Reshaping a minibinder against ElaA

The target is ElaA, a bacterial protein, possibly represented here by a single domain. Its binding site spans helices, strands and loops, and mixes exposed backbone, hydrophobic side chains and charged groups.

Target sequence: MSRIQWLCLPFNQLTTLQLYQLLKLRVDVFVVEQNCPYPELDNKDIQDDVYHLLGYSKQDLVACARLLPVGISYSEVSIGRIATSEMARGNGLGNNLLSEALTQTQSLWPDQSITIGAQQHLFRFYQAHGFEQISEMYLEDGIPHIDMTLIK

Starting minibinder, 76 residues: MTKEELKEAFQNAKTEEEKRQVIYEILVVAAEMRFNGASFEALKEFARAIAAGDEKFLEEIEELMDRILKSYALAR

Co-folded model of the target and the binder:
């Protein structure tokens, strides 16, 4: 895994193959790997001003995130659906993905605080990127979560 | 937190909520171990060293490890 090619596109500019690869990666991670049957396609994907970050290694989609303007999930700008594929794990891709997502989000909505519904076990991963916890722990589908915000 | 600090915190927890908070701290440390290449067996041995003798909470820790530390999810 030498270089990741990043694309940040609204829904209507995704090709059908890009969309399929994106949704497959998300379902594989959030529904299958986490053993969590839930409506992963939540209609936010198709809204105006929502952007999809795609990370490609060659032709393989290995990383994704969803960048949301204020008012879609949180009163702040937010990032969700952050995942990497198994083949890319262990080489720093998670850090590069979050860094790229933050860069793209700030370009889209400068001077905005960014909120993430983080899985609690990743607290130190997000803290290393400047996020601070702003909520008490809550369970979502049996998985501990905390809301964390990067204040600009 | 170190393994020794977590073991002491678990032993000193008086309520189920206090023990559950220690479980969540164990998961934070276990996630770091996983990122550094530790096997799942090593993670489970780590949890057993901390909560030995409390099978209910050991089952909860191991269920959460199976669900969330095997996944490549960073945020839903």
């Amino acid at each position: 895994m030498s270089r990741i090619q990043w694309l940040c596109l609204p829904f209507n500019q995704l090709t059908t193959l890009q969309l399929y690869q994106l949704l497959k990666l998300r379902v594989d991670v959030f529904v299958v790997e986490q053993n969590c049957p839930y409506p992963e396609l939540d209609n936010k994907d198709i809204q105006d001003d929502v952007y999809h970050l795609l990370g490609y290694s060659k032709q393989d989609l290995v990383a994704c995130a969803r960048l949301l303007p204020v008012g879609i999930s949180y009163s702040e700008v937010s990032i969700g659906r952050i995942a990497t594929s198994e083949m890319a794990r262990g080489n720093g891709l998670g850090n590069n993905l979050l860094s790229e997502a933050l860069t793209q989000t700030q370009s889209l909505w400068p001077d905005q605080s960014i909120t993430i519904g983080a899985q609690q076990h990743l607290f130190r991963f997000y803290q290393a990127h400047g996020f601070e916890q702003i909520s008490e722990m809550y369970l979502e589908d049996g998985i501990p979560h905390i809301d964390m915000t990067l204040i600009k | 937190m170190t393994k020794e600090e977590l073991k002491e915190a678990f032993q000193n927890a008086k309520t189920e909520e206090e023990k559950r908070q220690v479980i969540y701290e164990i998961l934070v440390v276990a996630a770091e171990m996983r990122f550094n290449g530790a096997s799942f067996e090593a993670l489970k041995e780590f949890a057993r060293a901390i909560a030995a003798g409390d099978e209910k909470f050991l089952e909860e820790i191991e269920e959460l490890m199976d669900r969330i530390l095997k996944s490549y999810a960073l945020a839903r």

Every structure and binding outcome described here is computed, not measured.

The starting binder meets ElaA through its second helix, its fourth helix and a tail running from Ser71 to Arg76. Each round modifies the current lead, the best design so far, and replacements carry forward only when the variant takes over that role.

The first round puts lysine in place of Leu69, in the fourth helix. The binder bearing it is predicted to stick to ElaA worse than the starting design. Leucine rests against target His121, whereas the lysine variant cannot be placed reliably. A charge may be unwelcome beside that ring.

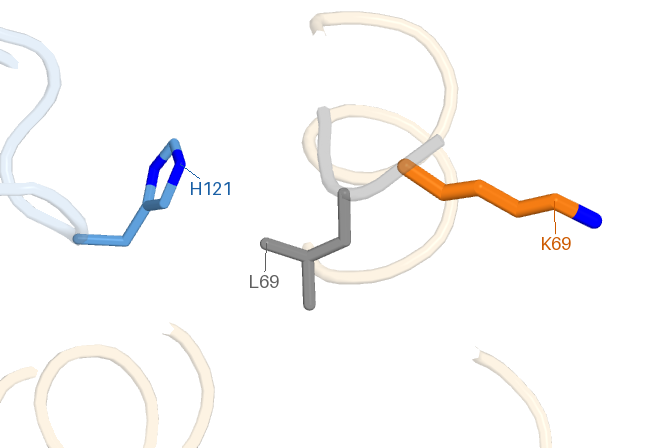
Lysine in place of Leu69 near target His121, with old side chains gray, new ones orange and target residues blue in all close-ups. The close-ups each come from a single predicted structure, whose polar contacts are dashed; some don't hold up in repeat predictions, and the text doesn't count them.

Next comes glycine in place of Tyr72, in the tail. Of the two designs, the variant is the better predicted binder, and it becomes the current lead. Tyrosine lies against target Glu33, Ser85, Glu86 and Arg89. Glycine gives up that packing but keeps the backbone hydrogen bonds to target Glu33 and Thr84. New hydrogen bonds join binder Ser71 to target Glu33, and the backbone of binder Lys70 to target Arg89. Glycine's flexibility probably lets its neighbors settle.

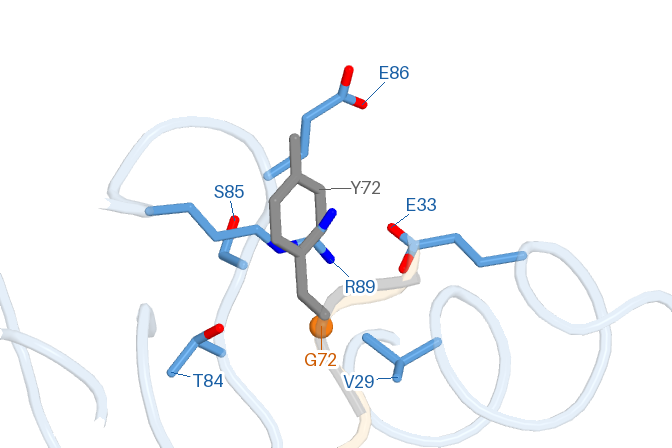
Glycine in place of Tyr72, with target Glu33, Thr84 and Arg89.

With tryptophan in place of Ala73, the binder is expected to bind worse. This tail alanine nestles against target Phe30 and Gln34. Tryptophan yields no dependable bound arrangement, suggesting that its double ring does not fit.

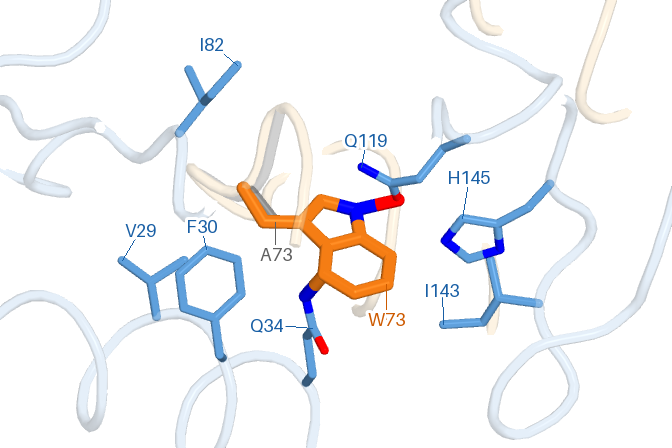
Tryptophan in place of Ala73, with target Phe30 and Gln34.

Threonine in place of Ile68, in the fourth helix, boosts predicted binding and is kept. Both side chains touch target His121 and Ile143, but threonine's backbone also hydrogen-bonds to that histidine. The backbone of binder Arg67 gains a bond to target Gln34, while binder Ser71 loses its packing there. The smaller residue may let the helix sit more comfortably.

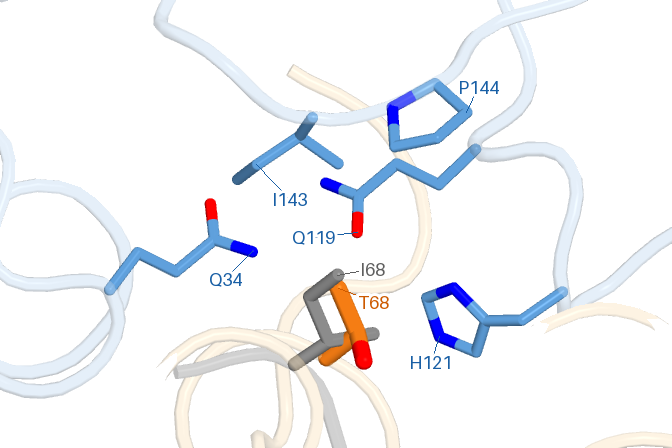
Threonine in place of Ile68, with target Gln34, His121 and Ile143.

Round five alters the second helix, with serine in place of Ala31 and leucine in place of Phe35. This binder is modelled to stick better than the current lead, and both replacements carry forward. Serine preserves alanine's contact with target His121 and adds hydrogen bonds to it, including to its backbone. Leucine trades phenylalanine's packing against target Arg124 for a light touch on target Phe125. The new hydroxyl is a plausible explanation, but neither replacement is tested alone.

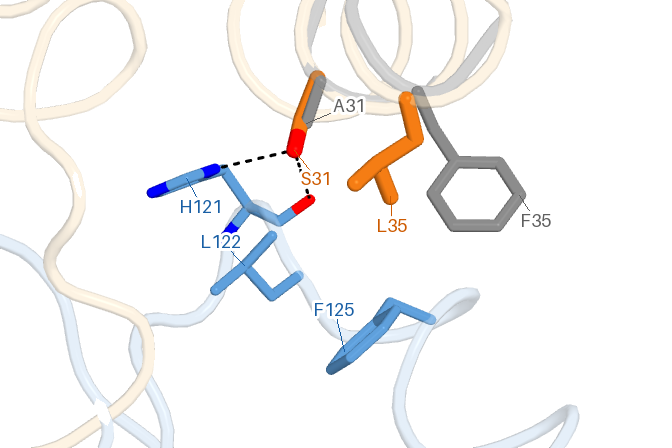
Serine in place of Ala31 and leucine in place of Phe35, with the old binder overlaid on the new pose near target His121 and Phe125.

Between the current lead and a variant with glutamine in place of Ser71, the prediction favors the lead. Serine hydrogen-bonds to target Glu33, while glutamine only grazes that residue and its surroundings. The backbone bond from binder Arg67 to target Gln34 also disappears. Although polar, glutamine seems too long for the start of the tail.

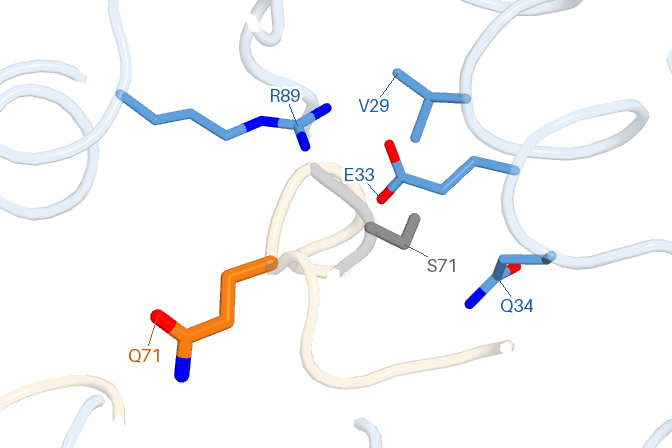
Glutamine in place of Ser71, with target Glu33, Gln34 and Arg89.

If lysine goes in place of Ser71, the binder is expected to bind far worse. Lysine could in principle pair with target Glu33, but no trustworthy pose emerges. As with glutamine, length may be the problem, and nearby target Arg89 could also repel it.

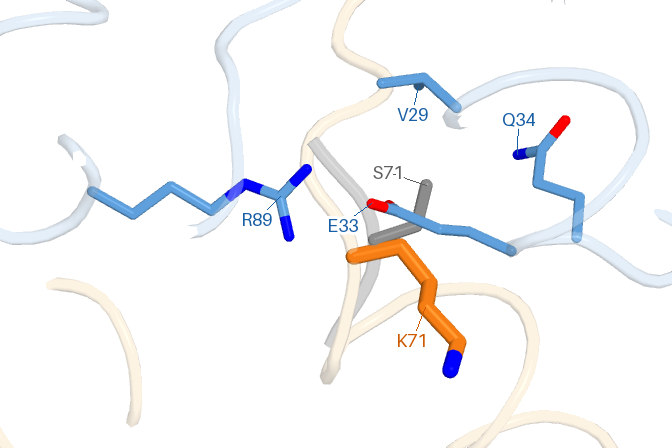
Lysine in place of Ser71, with target Glu33 and Arg89.

Round eight combines alanine in place of Tyr24, tyrosine in place of Leu27 and alanine in place of Leu74. Together they sharply reduce predicted binding. In the lead's second helix, Tyr24 covers target Met137 and Pro144, and Leu27 meets target His121. The tail's Leu74 sits among target Ile82, Leu122 and Phe125. The variant has no convincing placement, perhaps because it sheds so much hydrophobic surface, though the blame cannot be apportioned.

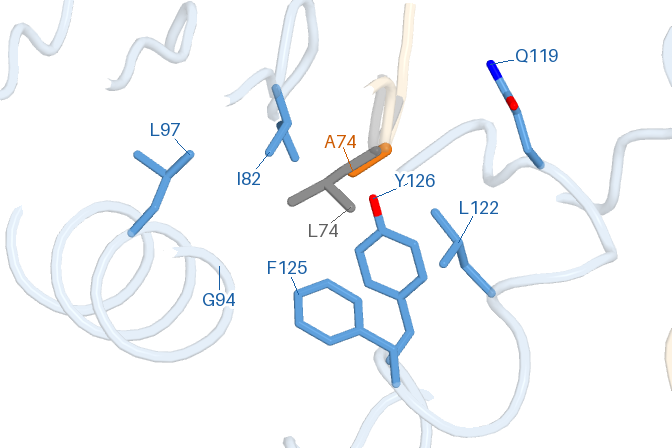
Alanine in place of Leu74, with target Ile82, Leu122 and Phe125.

The binder bearing valine in place of Gln21, glutamine in place of Ser71 and tyrosine in place of Arg76 is predicted to stick far worse than the current lead. Position 21, in the second helix, loses only a faint contact with target Met137. Glutamine, already unfavorable alone, again forfeits the bond to target Glu33. At the tail's tip, tyrosine keeps the backbone bonds to target Arg81 but loses arginine's packing with target Phe30 and salt bridge to target Asp141. The missing charge probably adds to the cost.

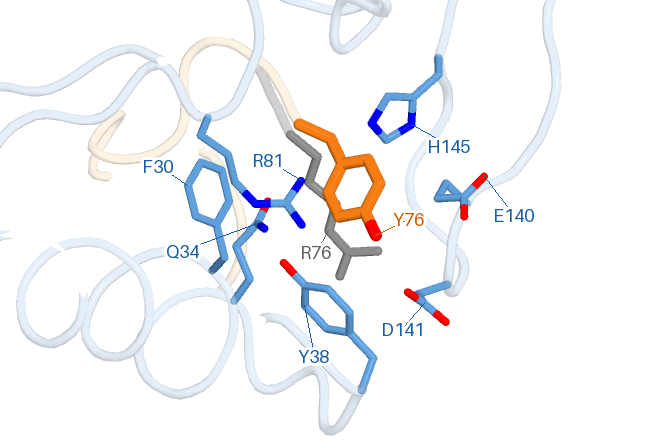
Tyrosine in place of Arg76, with target Phe30, Tyr38, Arg81 and Asp141.

Round ten tries aspartate in place of Gly72 and isoleucine in place of Leu74. Of the two designs, the current lead is the better computed binder. Aspartate forms a salt bridge with target Arg89 but loses the backbone bond to target Glu33, while isoleucine keeps leucine's partners. Binder Arg34 now approaches the like-charged target Arg89, and binder Leu27 and Leu64 lose their packing. One added salt bridge apparently cannot offset a poorer fit elsewhere.

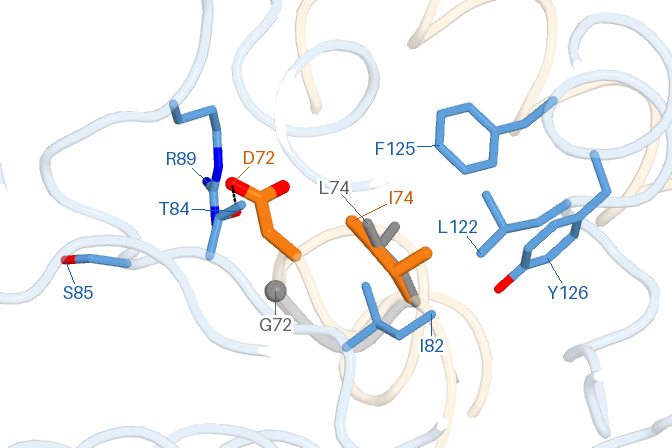
Aspartate in place of Gly72 and isoleucine in place of Leu74, with target Ile82, Arg89 and Phe125.

With leucine in place of Ala51, in the third helix, the binder is expected to bind better, and it becomes the current lead. Neither residue makes lasting contact with ElaA, so the contacts do not explain the gain.

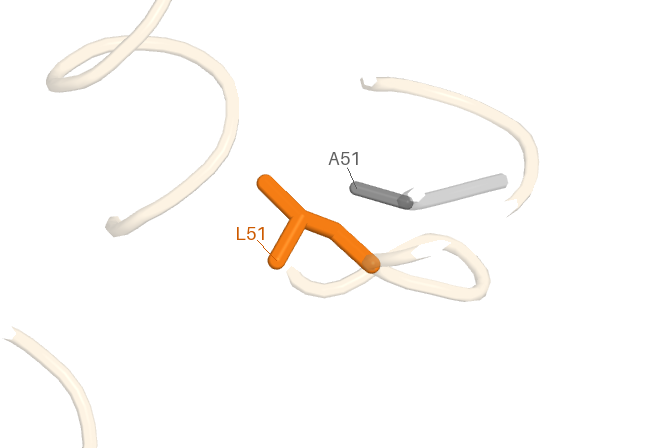
Leucine in place of Ala51, with no target residue close enough to draw.

Lysine in place of Arg76 leaves predicted binding about the same and is not adopted in this round. Lysine loses arginine's contacts with target Gln34 and Cys36, yet still lies along target Phe30 and Tyr38 and pairs with target Asp141. Either long, positive side chain appears to serve.

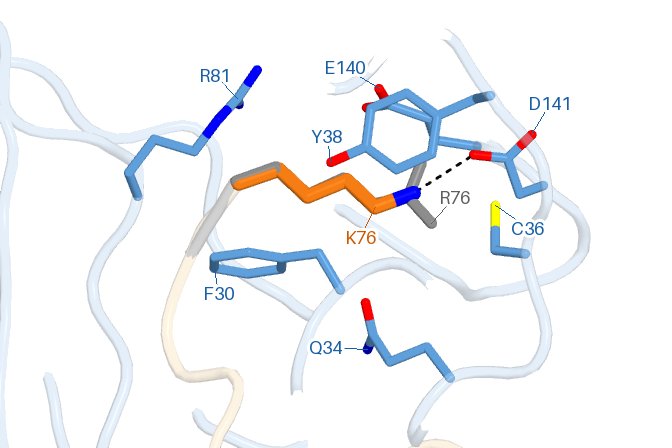
Lysine in place of Arg76, with target Phe30, Tyr38 and Asp141.

The binder bearing asparagine in place of Asp66 is modelled to stick about as well as the current lead, which stays. Both residues merely brush target Glu33 from the fourth helix, so this charge seems to matter little.

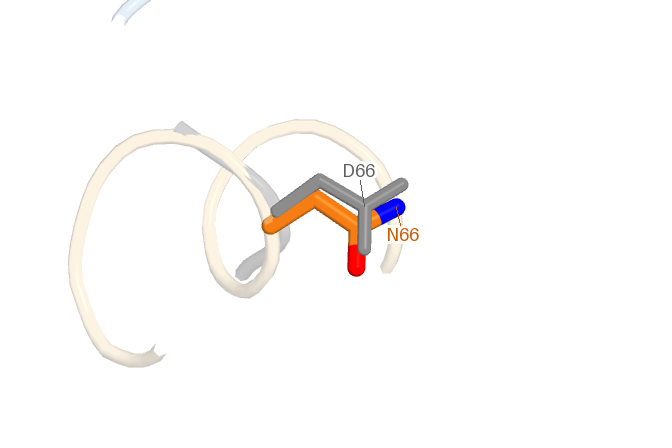
Asparagine in place of Asp66, with no target residue near enough to show.

Between the current lead and a variant with lysine in place of Gly72, the lead is by far the better predicted binder. Lysine gains a salt bridge to target Glu33 and packs along target Thr84 through Met87. However, binder Lys70 and Ala73 lose their backbone bonds to target Arg89 and Gln119, respectively. As with tyrosine and aspartate, a side chain here may win local contacts at the expense of the wider fit.

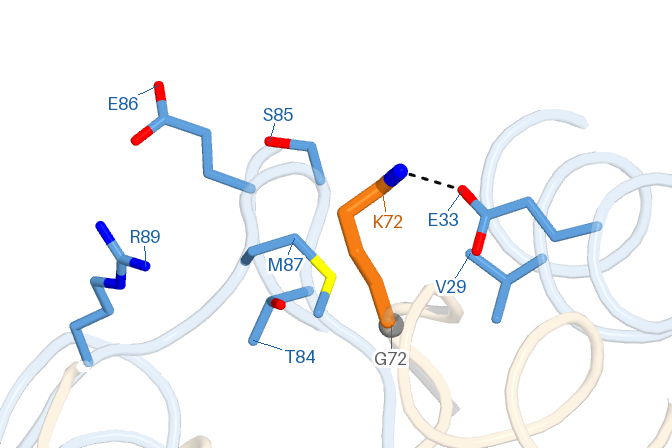
Lysine in place of Gly72, with target Glu33, Thr84 and Arg89.

If valine goes in place of Leu74, the binder is expected to bind worse. Valine retains the backbone bonds to target Ile82 and Tyr126 but no longer reaches target Gly94 or Leu122. Binder Ser31 and Ala73 also lose hydrogen bonding. Valine is probably too short for this hydrophobic pocket.

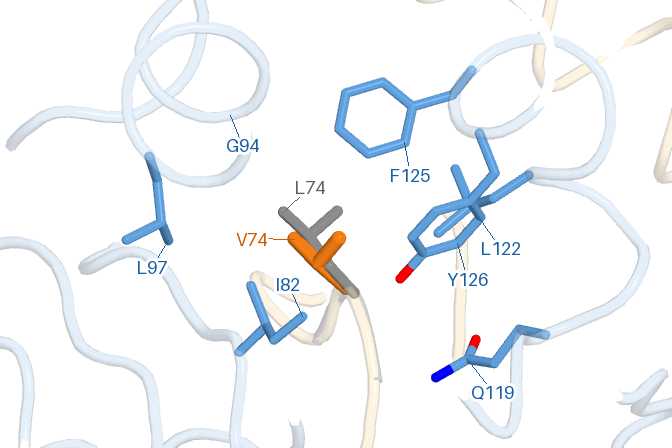
Valine in place of Leu74, with target Ile82, Gly94, Leu122 and Phe125.

Round sixteen brings asparagine in place of Glu32, alanine in place of Met65 and lysine in place of Arg76. The combination boosts predicted binding, and all three carry forward. In the second helix, asparagine stays against target Arg124 without glutamate's salt bridge, and binder Leu35 settles onto target Phe125. Position 65, in the fourth helix, has no consistent target contact before or after. Lysine keeps the bridge to target Asp141 and is neutral alone, so the gain may involve the other replacements, though the contacts do not settle how.

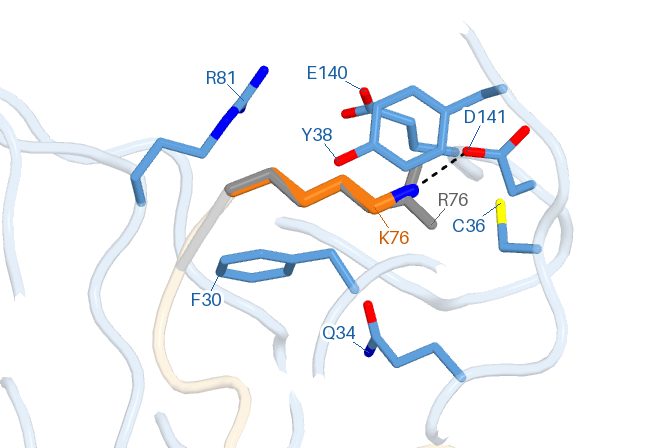
Lysine in place of Arg76, with target Phe30, Tyr38, Arg81 and Asp141.

The binder bearing methionine in place of Leu64 and isoleucine in place of Thr68 is predicted to stick far worse than the current lead. Methionine meets target Pro144 more fully than leucine, and isoleucine keeps threonine's partners. Yet binder Arg67 loses packing and a backbone bond with target Gln34, and binder Leu27 leaves target His121. This fits the earlier preference for threonine, although methionine may also shift the fourth helix.

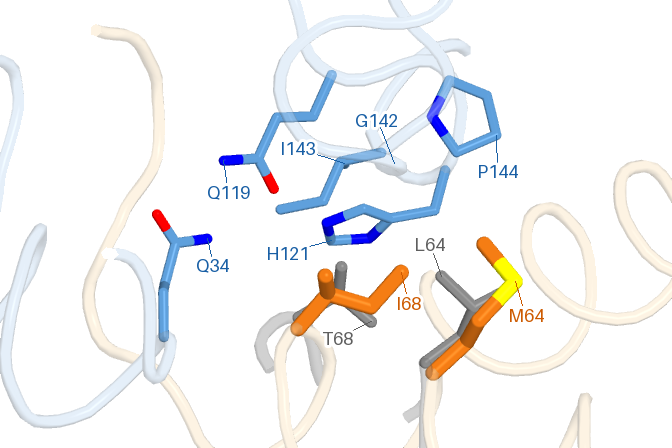
Methionine in place of Leu64 and isoleucine in place of Thr68, with target His121, Ile143 and Pro144.

Round eighteen pairs aspartate in place of Ser31 with phenylalanine in place of Leu69. Of the two designs, the current lead is much the better computed binder. Both new residues touch target His121, but serine's hydrogen bonds to it vanish, as does its contact with binder Leu27. The larger side chains may crowd the histidine.

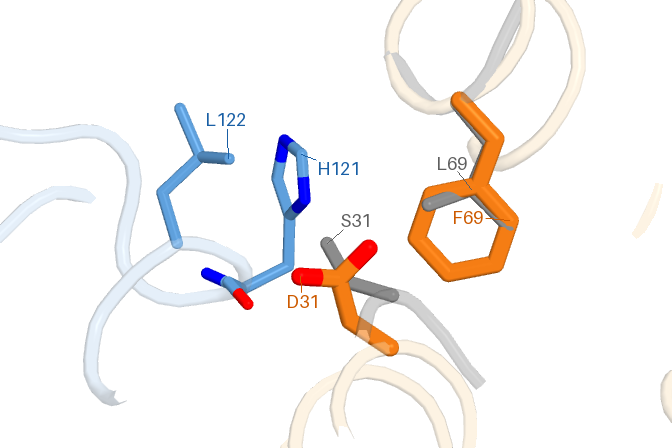
Aspartate in place of Ser31 and phenylalanine in place of Leu69, with target His121 and Leu122.

With arginine in place of Leu64, the binder is expected to bind far worse. Leucine only skims target Gly142, Ile143 and Pro144, and arginine finds no stable partner on ElaA. Meanwhile binder Tyr24, Leu27 and Val28 lose their packing against target Met137, His121 and Gln120, respectively. Leucine may help position the second helix in a way that a long, charged side chain cannot.

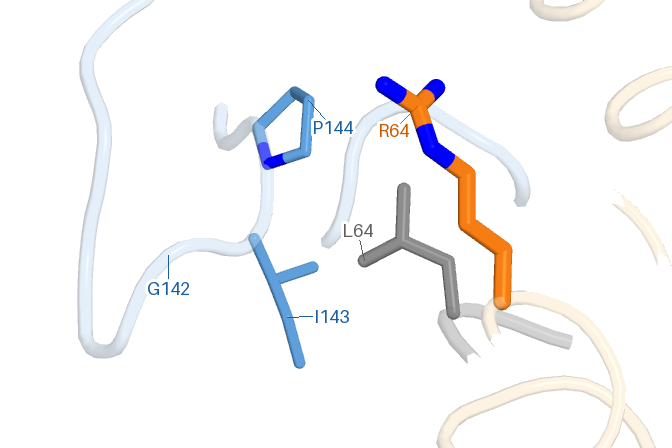
Arginine in place of Leu64, with target Gly142, Ile143 and Pro144.

The best design overall comes from round sixteen and is predicted to bind far better than the start, with a confidently modelled interface. Its new residues are Ser31, Asn32, Leu35, Leu51, Ala65, Thr68, Gly72 and Lys76.

Final sequence: MTKEELKEAFQNAKTEEEKRQVIYEILVVASNMRLNGASFEALKEFARAILAGDEKFLEEIEELADRTLKSGALAK

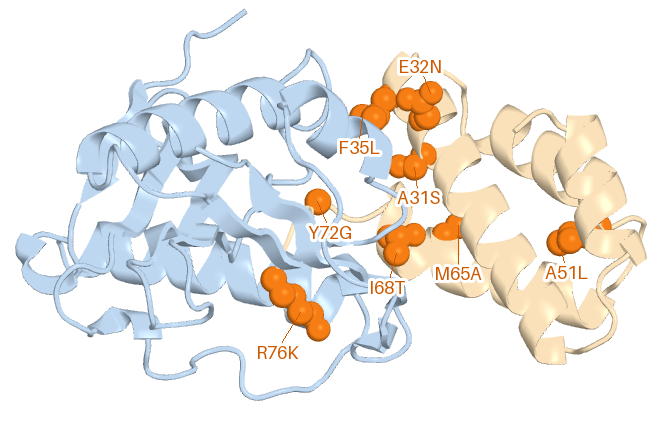
The final complex, with ElaA pale blue, the binder pale orange and side chains that differ from the start as orange spheres.

Against ElaA, the predictions favor a tail whose backbone hydrogen-bonds to target Arg81, Ile82 and Thr84. That tail does best with a short polar serine at 71, glycine at 72 and a small alanine at 73. Leucine at 74 suits the pocket formed by target Ile82, Leu122 and Phe125, and lysine or arginine at 76 pairs with target Asp141.

On the helices, the predictions favor small hydroxyl-bearing residues at binder positions 31 and 68 and leucines at 27 and 69, all surrounding target His121. The best design also keeps Tyr24 and Leu64 near target Pro144. The choices to avoid are bulk at binder positions 71 to 73, a shorter side chain at 74, and positive charge at 64 or 69. An added salt bridge is a poor predicted trade when it costs backbone hydrogen bonds or packing elsewhere.